# Redesigning a minibinder against poly(A) polymerase

The target is a poly(A) polymerase from Oscillospiraceae, and the sequence used here may be just one domain of it.

Target sequence: MKLYHFTVGELAALMERVKGNVALIMEDGVAFAINSKLSQLYALRMLMNQSPDGYLSPELRVEDPKDRELILSYLMQRCSRVSGWAS

The binder is a helical miniprotein of 93 residues, which starts as: NKSEQRLEFLKIILKILLELLKDAEKNDDDDSEDYKKFVKAIKSLIKFLKSVFKILDKSDPKTKKKILSISFKIVDDGIDLIQSAFDKIAKKQ

Co-folded model of the target and the binder:
Amino acid sequence: MKLYHFTVGELAALMERVKGNVALIMEDGVAFAINSKLSQLYALRMLMNQSPDGYLSPELRVEDPKDRELILSYLMQRCSRVSGWAS
Amino acid sequence: NKSEQRLEFLKIILKILLELLKDAEKNDDDDSEDYKKFVKAIKSLIKFLKSVFKILDKSDPKTKKKILSISFKIVDDGIDLIQSAFDKIAKKQ
């Protein structure tokens, strides 16, 4: 699943809530697991270095359906706040 | 705003480093020189970040932008040192 224009705080908060395996999909197609604090440190550094404006747009492989539902729910809420979809 | 995202990044990195240090202190099974270097790199970066946040509190917006730009690069180098130290530990397995 692709995220768009996230802050570092938003991404970090999502990673604290997920329970199953999550991987960052890199440009070469290699999956980088981000389930540990150390791997999250490396991933955030890598994403920030690739970002010209400091906002993050990672592609994630989320293996647990419950985690996918959690992230999708967050995306709907986020989209509602920005676009006014709640109307 | 790039400065706001850099500040948020530094805050999140400090949080993660503090958690890593707690985990490292719990798992004190390896007294190797490489493990000590890994822990030292984490501690050094934490100390640096705490100093940066103290300076930012005293700084005007123009000075804050410069501090954040320089601090981001130093933190990037610090994460490289942590990664290098950890890679040495992993290769001995």

The site is mostly helical. One target helix presents Lys37, Leu38, Leu41, Tyr42, Leu44, Arg45, Met48 and Asn49, and another adds Val8, Gly9, Ala12 and Glu16. Loops supply Thr7 and the stretch from Pro52 to Tyr55. The binder meets this surface mainly with its first and third helices.

All structures and outcomes here are computed predictions, with no experimental check. Each trial makes replacements in the current lead, initially the starting design, and is compared with it.

## Trial 1: E8N/F72W

E8N/F72W is predicted to be strongly deleterious. In the current lead, binder Glu8 on helix 1 hydrogen-bonds to target Thr7 and the Gly9 backbone, while Phe72 on helix 3 rests against target Met48. The variant cannot be placed reliably on the target, so its contacts are unknown.

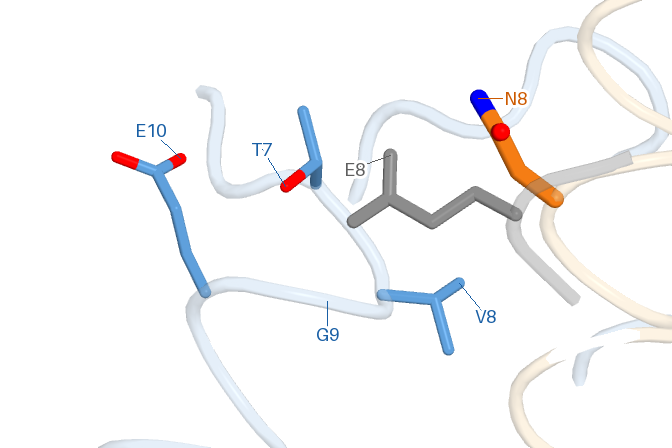
E8N beside target Thr7, Val8 and Gly9, with the old side chain in gray, the new one in orange and target residues in blue. Throughout, dashed lines are the polar contacts of just the one model drawn; the discussion ignores those that don't recur across predictions.

## Trial 2: K2E/D76Q

With K2E/D76Q, predicted affinity falls. Binder Lys2, at the start of helix 1, hydrogen-bonds to the backbone of target Pro52, a residue Glu2 only grazes. On helix 3, Asp76 has a salt bridge to target Arg45 and a hydrogen bond to Asn49. Gln76 trades these for a backbone hydrogen bond with Arg45 and contact with Met48. Either replacement could be responsible.

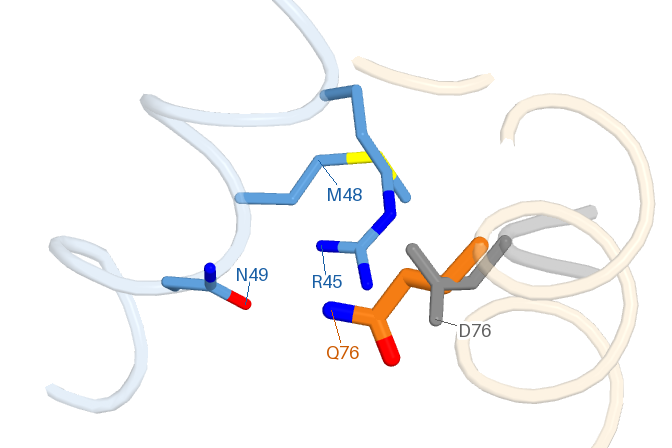
D76Q with target Arg45, Met48 and Asn49.

## Trial 3: E8I/F38N

E8I/F38N scores far below the current lead. Ile8 touches target Val8, but its side chain cannot make glutamate's hydrogen bonds. On helix 2, binder Phe38 lies against target Leu38, whereas Asn38 finds no lasting partner. Both the polar and the hydrophobic loss may matter.

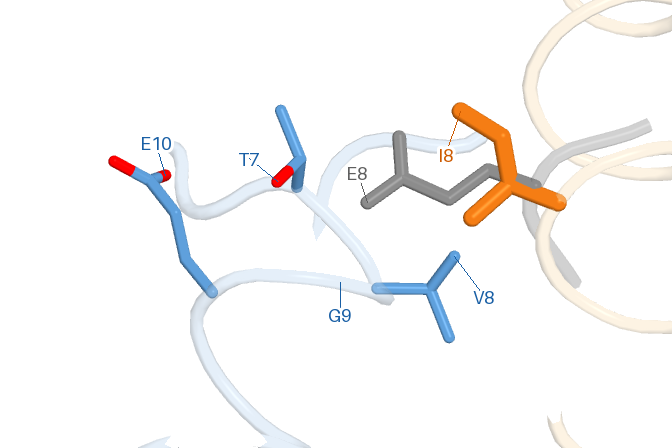
E8I near target Thr7, Val8 and Gly9.

## Trial 4: N1E/I12G

The predicted effect of N1E/I12G is strongly negative. Binder Asn1 only brushes target Tyr55, but Ile12 on helix 1 covers target Val8 and Ala12. No dependable binding mode emerges for the variant. Glycine is the likelier cause, since it removes a hydrophobic side chain and tends to destabilize helices, though it is not tested alone.

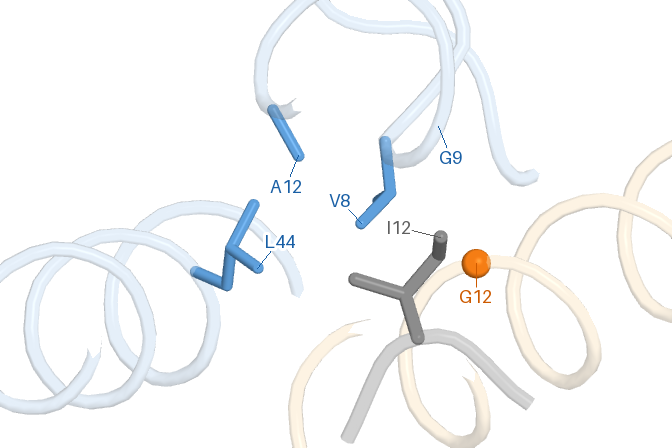
I12G facing target Val8, Gly9, Ala12 and Leu44.

## Trial 5: L20F/F72W

L20F/F72W is predicted to bind much worse. Phe20 on helix 1 keeps leucine's contacts with target Lys37 and Leu38, and Trp72 stays on Met48 while adding a hydrogen bond to Asn49. However, binder Leu17 loses target Leu41, and Glu19 loses Lys37. The larger rings may nudge helix 1 out of position.

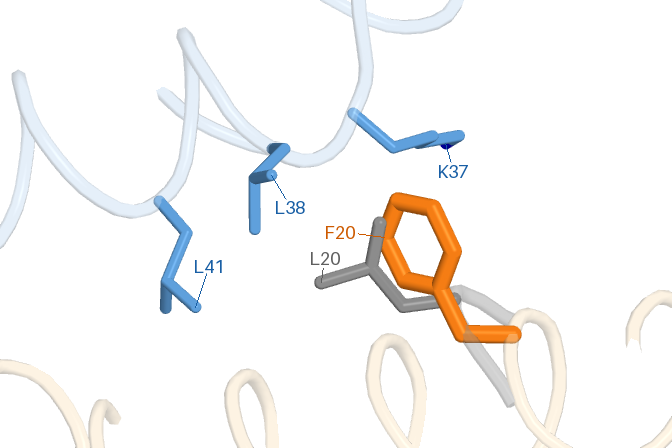
L20F alongside target Lys37, Leu38 and Leu41.

## Trial 6: I13V/F86Y

I13V/F86Y is predicted to be neutral and is not carried forward. Val13 on helix 1 still meets target Leu41, and Tyr86 on helix 3 still meets target Leu38. These conservative replacements appear to do much the same job as the originals.

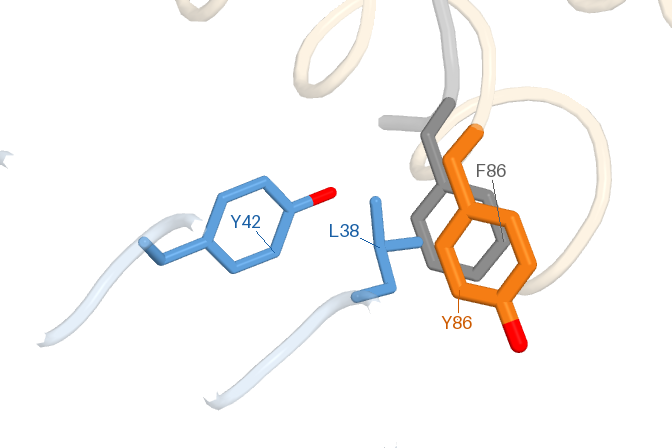
F86Y next to target Leu38 and Tyr42.

## Trial 7: I13L/D23E

I13L/D23E scores below the current lead. Leu13 retains target Leu41, while farther along helix 1, Glu23 gives up aspartate's faint contact with target Lys37. Binder Leu17 and Glu19 again lose their hold on Leu41 and Lys37, and Asp76 loses its bond to Asn49, suggesting a poorer overall fit.

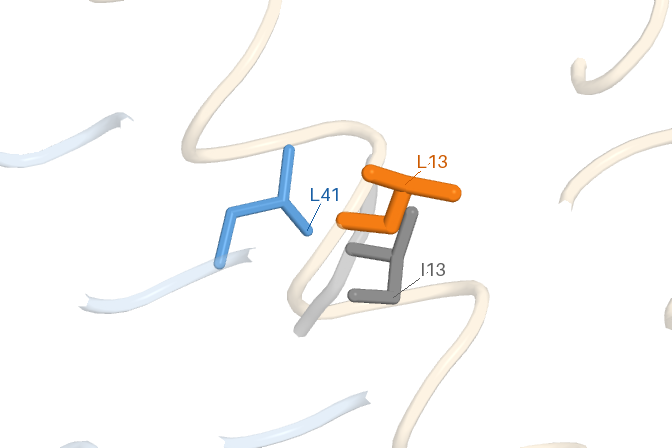
I13L against target Leu41.

## Trial 8: K2Y/D76E

Predicted affinity falls with K2Y/D76E. Tyr2 hydrogen-bonds to the target backbone at Asp53 as well as Pro52. Glu76, despite keeping the negative charge, loses the Arg45 salt bridge and the Asn49 bond, and reaches Met48. As with glutamine, binder Phe9 leaves Arg45 and Ile13 leaves Leu41, hinting that extra length at position 76 shifts the interface.

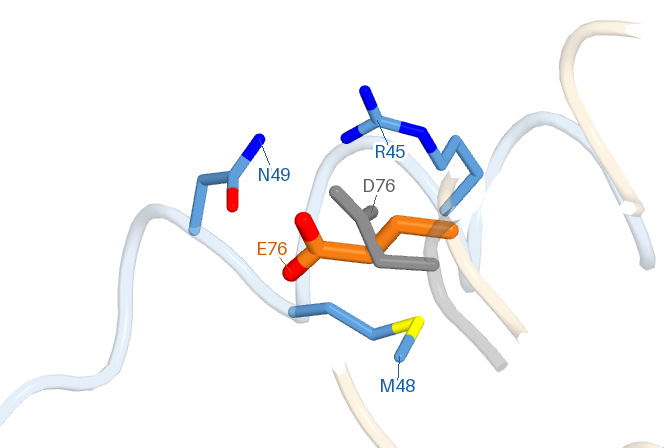
D76E among target Arg45, Met48 and Asn49.

## Trial 9: K15P/L17Y

K15P/L17Y is predicted to be highly deleterious. Binder Lys15 forms a salt bridge with target Glu16, which proline cannot supply. Tyr17 keeps leucine's contact with target Leu41, but binder Phe9 comes away from Val8 and Met48. A proline within helix 1 plausibly distorts it, and tyrosine's bulk may also contribute.

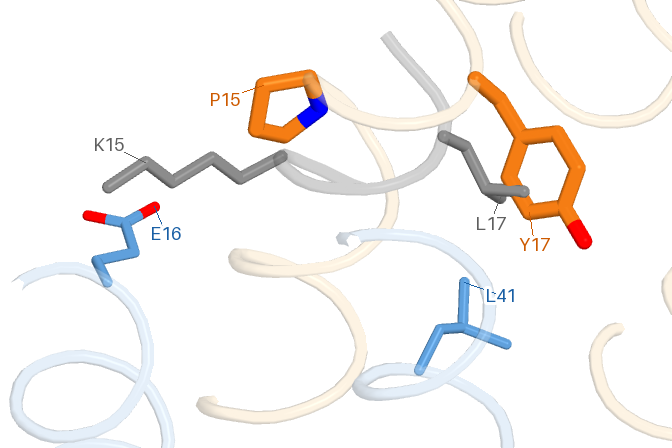
K15P and L17Y with target Glu16 and Leu41.

## Trial 10: I12L/L17Q

I12L/L17Q scores far below the current lead. Binder Ile12 normally sits on target Val8 and Ala12, and Leu17 on Leu41. The variant's placement is too uncertain to read new contacts. A reshaped side chain at 12 or a polar one at 17 could each upset this hydrophobic face.

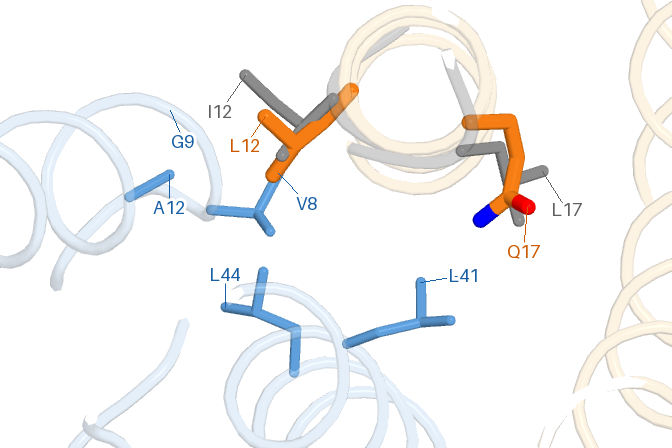
I12L and L17Q opposite target Val8, Ala12, Leu41 and Leu44.

## Trial 11: K2L/F9Y

K2L/F9Y is predicted to bind better and becomes the current lead. Leu2 exchanges lysine's hydrogen bond to target Pro52 for contact with Asp53. Tyr9 on helix 1 sits where phenylalanine does, among target Val8, Leu44, Arg45 and Met48. Its hydroxyl may suit this partly polar setting, but no new hydrogen bond appears, and the gain cannot be assigned to either replacement.

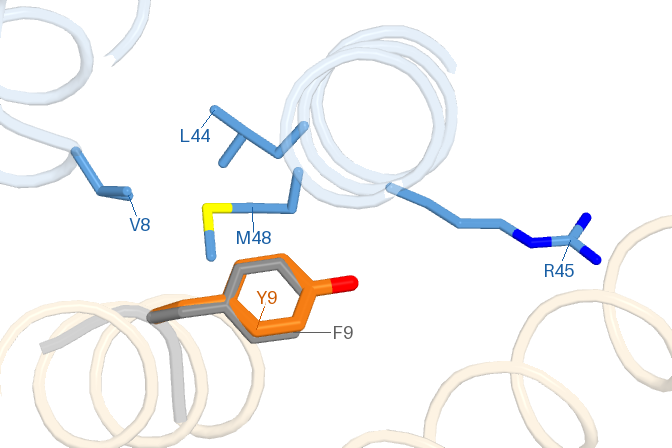
F9Y among target Val8, Leu44, Arg45 and Met48.

## Trial 12: D76S/Q83V

The predicted effect of D76S/Q83V is neutral, so the current lead stands. Ser76 keeps the hydrogen bond to target Asn49 but lets go of Arg45. Also on helix 3, Gln83 touches target Tyr42 and, in this lead, hydrogen-bonds to Arg45, whereas Val83 touches Tyr42 and Leu38. Hydrophobic contact may offset the lost polar interactions.

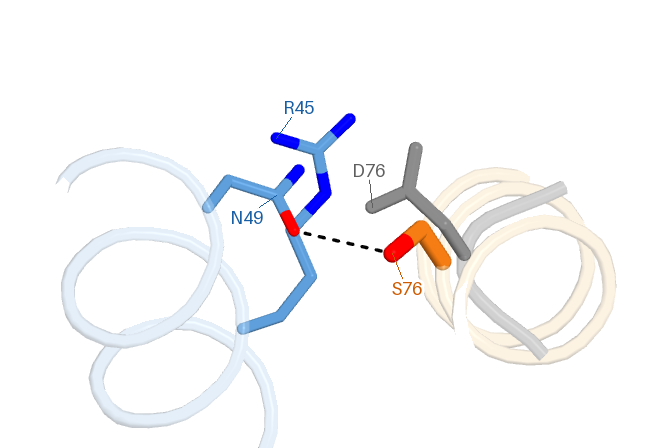
D76S beside target Arg45 and Asn49.

## Trial 13: D76R/Q83N

With D76R/Q83N, predicted affinity falls sharply. Arg76 still bonds to target Asn49 and reaches Met48, but it replaces the salt bridge with a positive charge beside Arg45. The shorter Asn83 scarcely reaches target Tyr42, and binder Tyr9 loses Arg45. Repulsion, crowding and looser packing are all plausible causes.

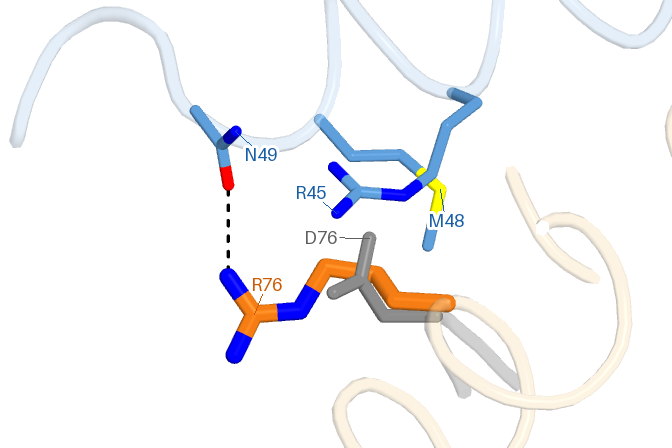
D76R near target Arg45, Met48 and Asn49.

## Trial 14: D76H/I79Y

D76H/I79Y is predicted to bind far worse. His76 keeps the bond to target Asn49 but not the salt bridge. A helical turn away, Tyr79 contacts target Leu41 and Arg45, as isoleucine does. Binder Tyr9 and Asp80 both lose packing against Arg45, suggesting that the new rings crowd it.

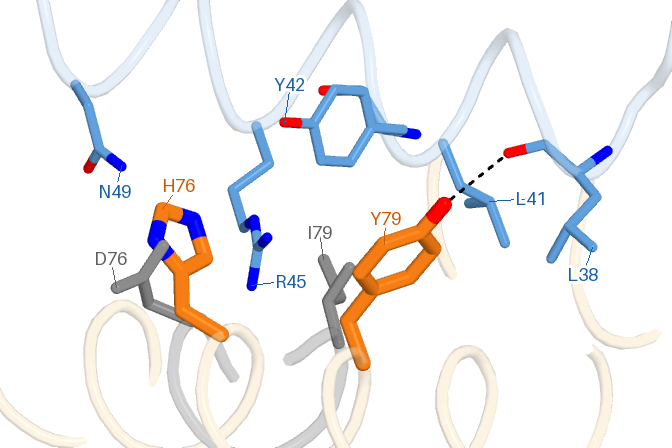
D76H and I79Y with target Leu41, Tyr42, Arg45 and Asn49.

## Trial 15: D76N/Q83V

D76N/Q83V is predicted to be beneficial, and both replacements join the current lead. Asn76 lies against target Arg45 without aspartate's salt bridge or Asn49 bond. Val83 keeps target Tyr42 and drops glutamine's bond to Arg45. This variant differs from that of trial 12 only at position 76, so asparagine is favored over serine here, perhaps because it stays in contact with Arg45. Whether it beats aspartate on its own is untested.

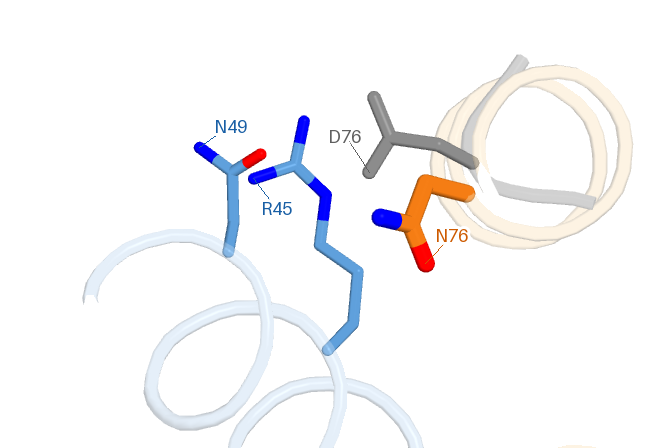
D76N next to target Arg45 and Asn49.

## Trial 16: Y9R/I79L

Y9R/I79L scores far below the current lead. Binder Tyr9 occupies the patch formed by target Val8, Leu44, Arg45 and Met48, while Ile79 spans Leu41, Tyr42 and Arg45. The variant yields no trustworthy complex. Arginine seems ill suited to a largely hydrophobic patch that already holds a positive charge, although Leu79 may share the blame.

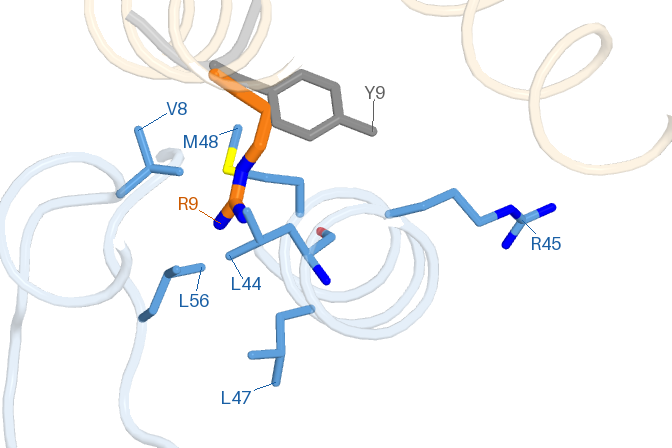
Y9R, with the variant overlaid on the earlier design's pose, near target Val8, Leu44, Arg45 and Met48.

## Trial 17: I70V/D80L

Predicted affinity is about unchanged by I70V/D80L, which is not kept. Position 70 on helix 3 makes no consistent target contact with either side chain. Leu80 swaps aspartate's salt bridge to target Arg45 for packing against Tyr42 and Arg45, while binder Asn76 gains hydrogen bonds to Arg45 and Asn49. The exchanges appear to balance.

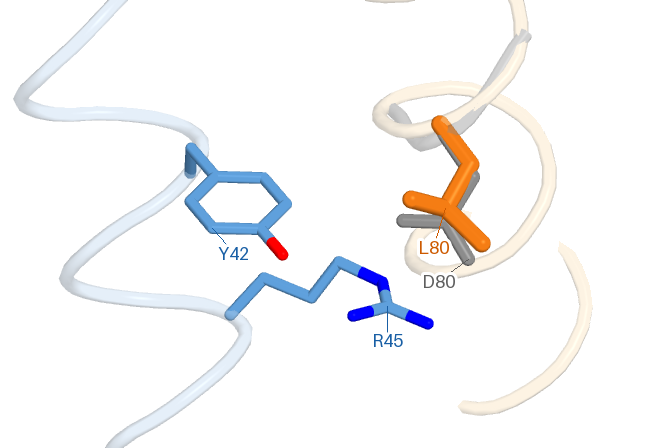
D80L facing target Tyr42 and Arg45.

## Trial 18: L2M/L17A

L2M/L17A scores about level with the current lead, which stays. Met2 touches target Gly54 as well as Asp53, while Ala17 gives up most of leucine's contact with target Leu41. Either that contact matters little or methionine compensates for it.

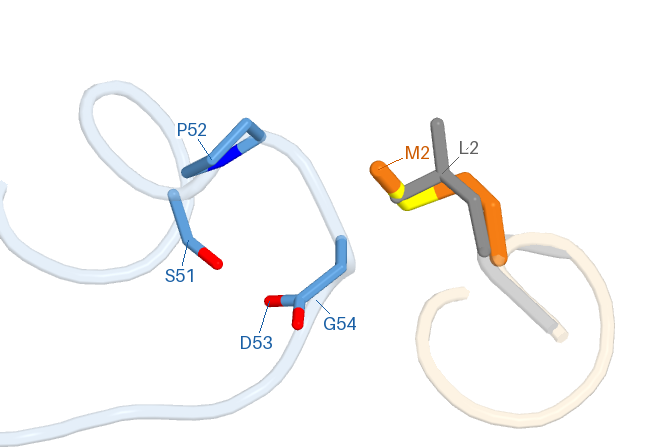
L2M along the target loop of Ser51, Pro52, Asp53 and Gly54.

## The resulting design

The best design carries K2L/F9Y/D76N/Q83V, from trials 11 and 15. It scores far above the starting design, and its interface is predicted with confidence.

Final sequence: NLSEQRLEYLKIILKILLELLKDAEKNDDDDSEDYKKFVKAIKSLIKFLKSVFKILDKSDPKTKKKILSISFKIVNDGIDLIVSAFDKIAKKQ

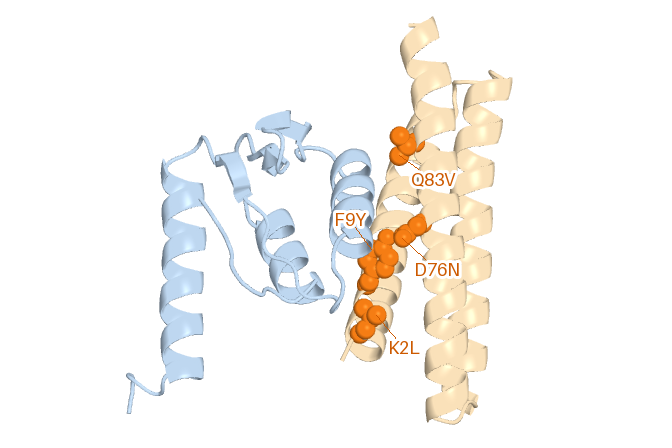
The final complex, with the target in pale blue, the binder in pale orange and side chains that differ from the start as orange spheres.

## What this target wants from a binder

The predictions favor a hydrophobic face on helix 1. An aromatic residue at position 9 sits among target Val8, Leu44, Arg45 and Met48, and Ile12 covers Val8 and Ala12. Aliphatic side chains at 13, 16, 17 and 20 line target Leu41 and Leu38. At the edges, binder Lys15 and Asp23 form salt bridges with target Glu16 and Lys37, and leucine or methionine at 2 meets the loop at Asp53.

On helix 3, the favored arrangement puts binder Phe72 on target Met48, Ile79 across Leu41, Tyr42 and Arg45, Val83 on Tyr42, and an aromatic residue at 86 on Leu38. Around target Arg45, fit seems to matter more than a salt bridge. A compact polar residue suits position 76, with asparagine alongside Val83 doing best, and position 80 accepts aspartate or leucine.

Because replacements come in pairs, the cautions are inferences. The predictions disfavor long or bulky residues at 76, larger rings at 20, 72 and 79, arginine at 9, replacing Glu8 or Ile12, and glycine or proline within helix 1.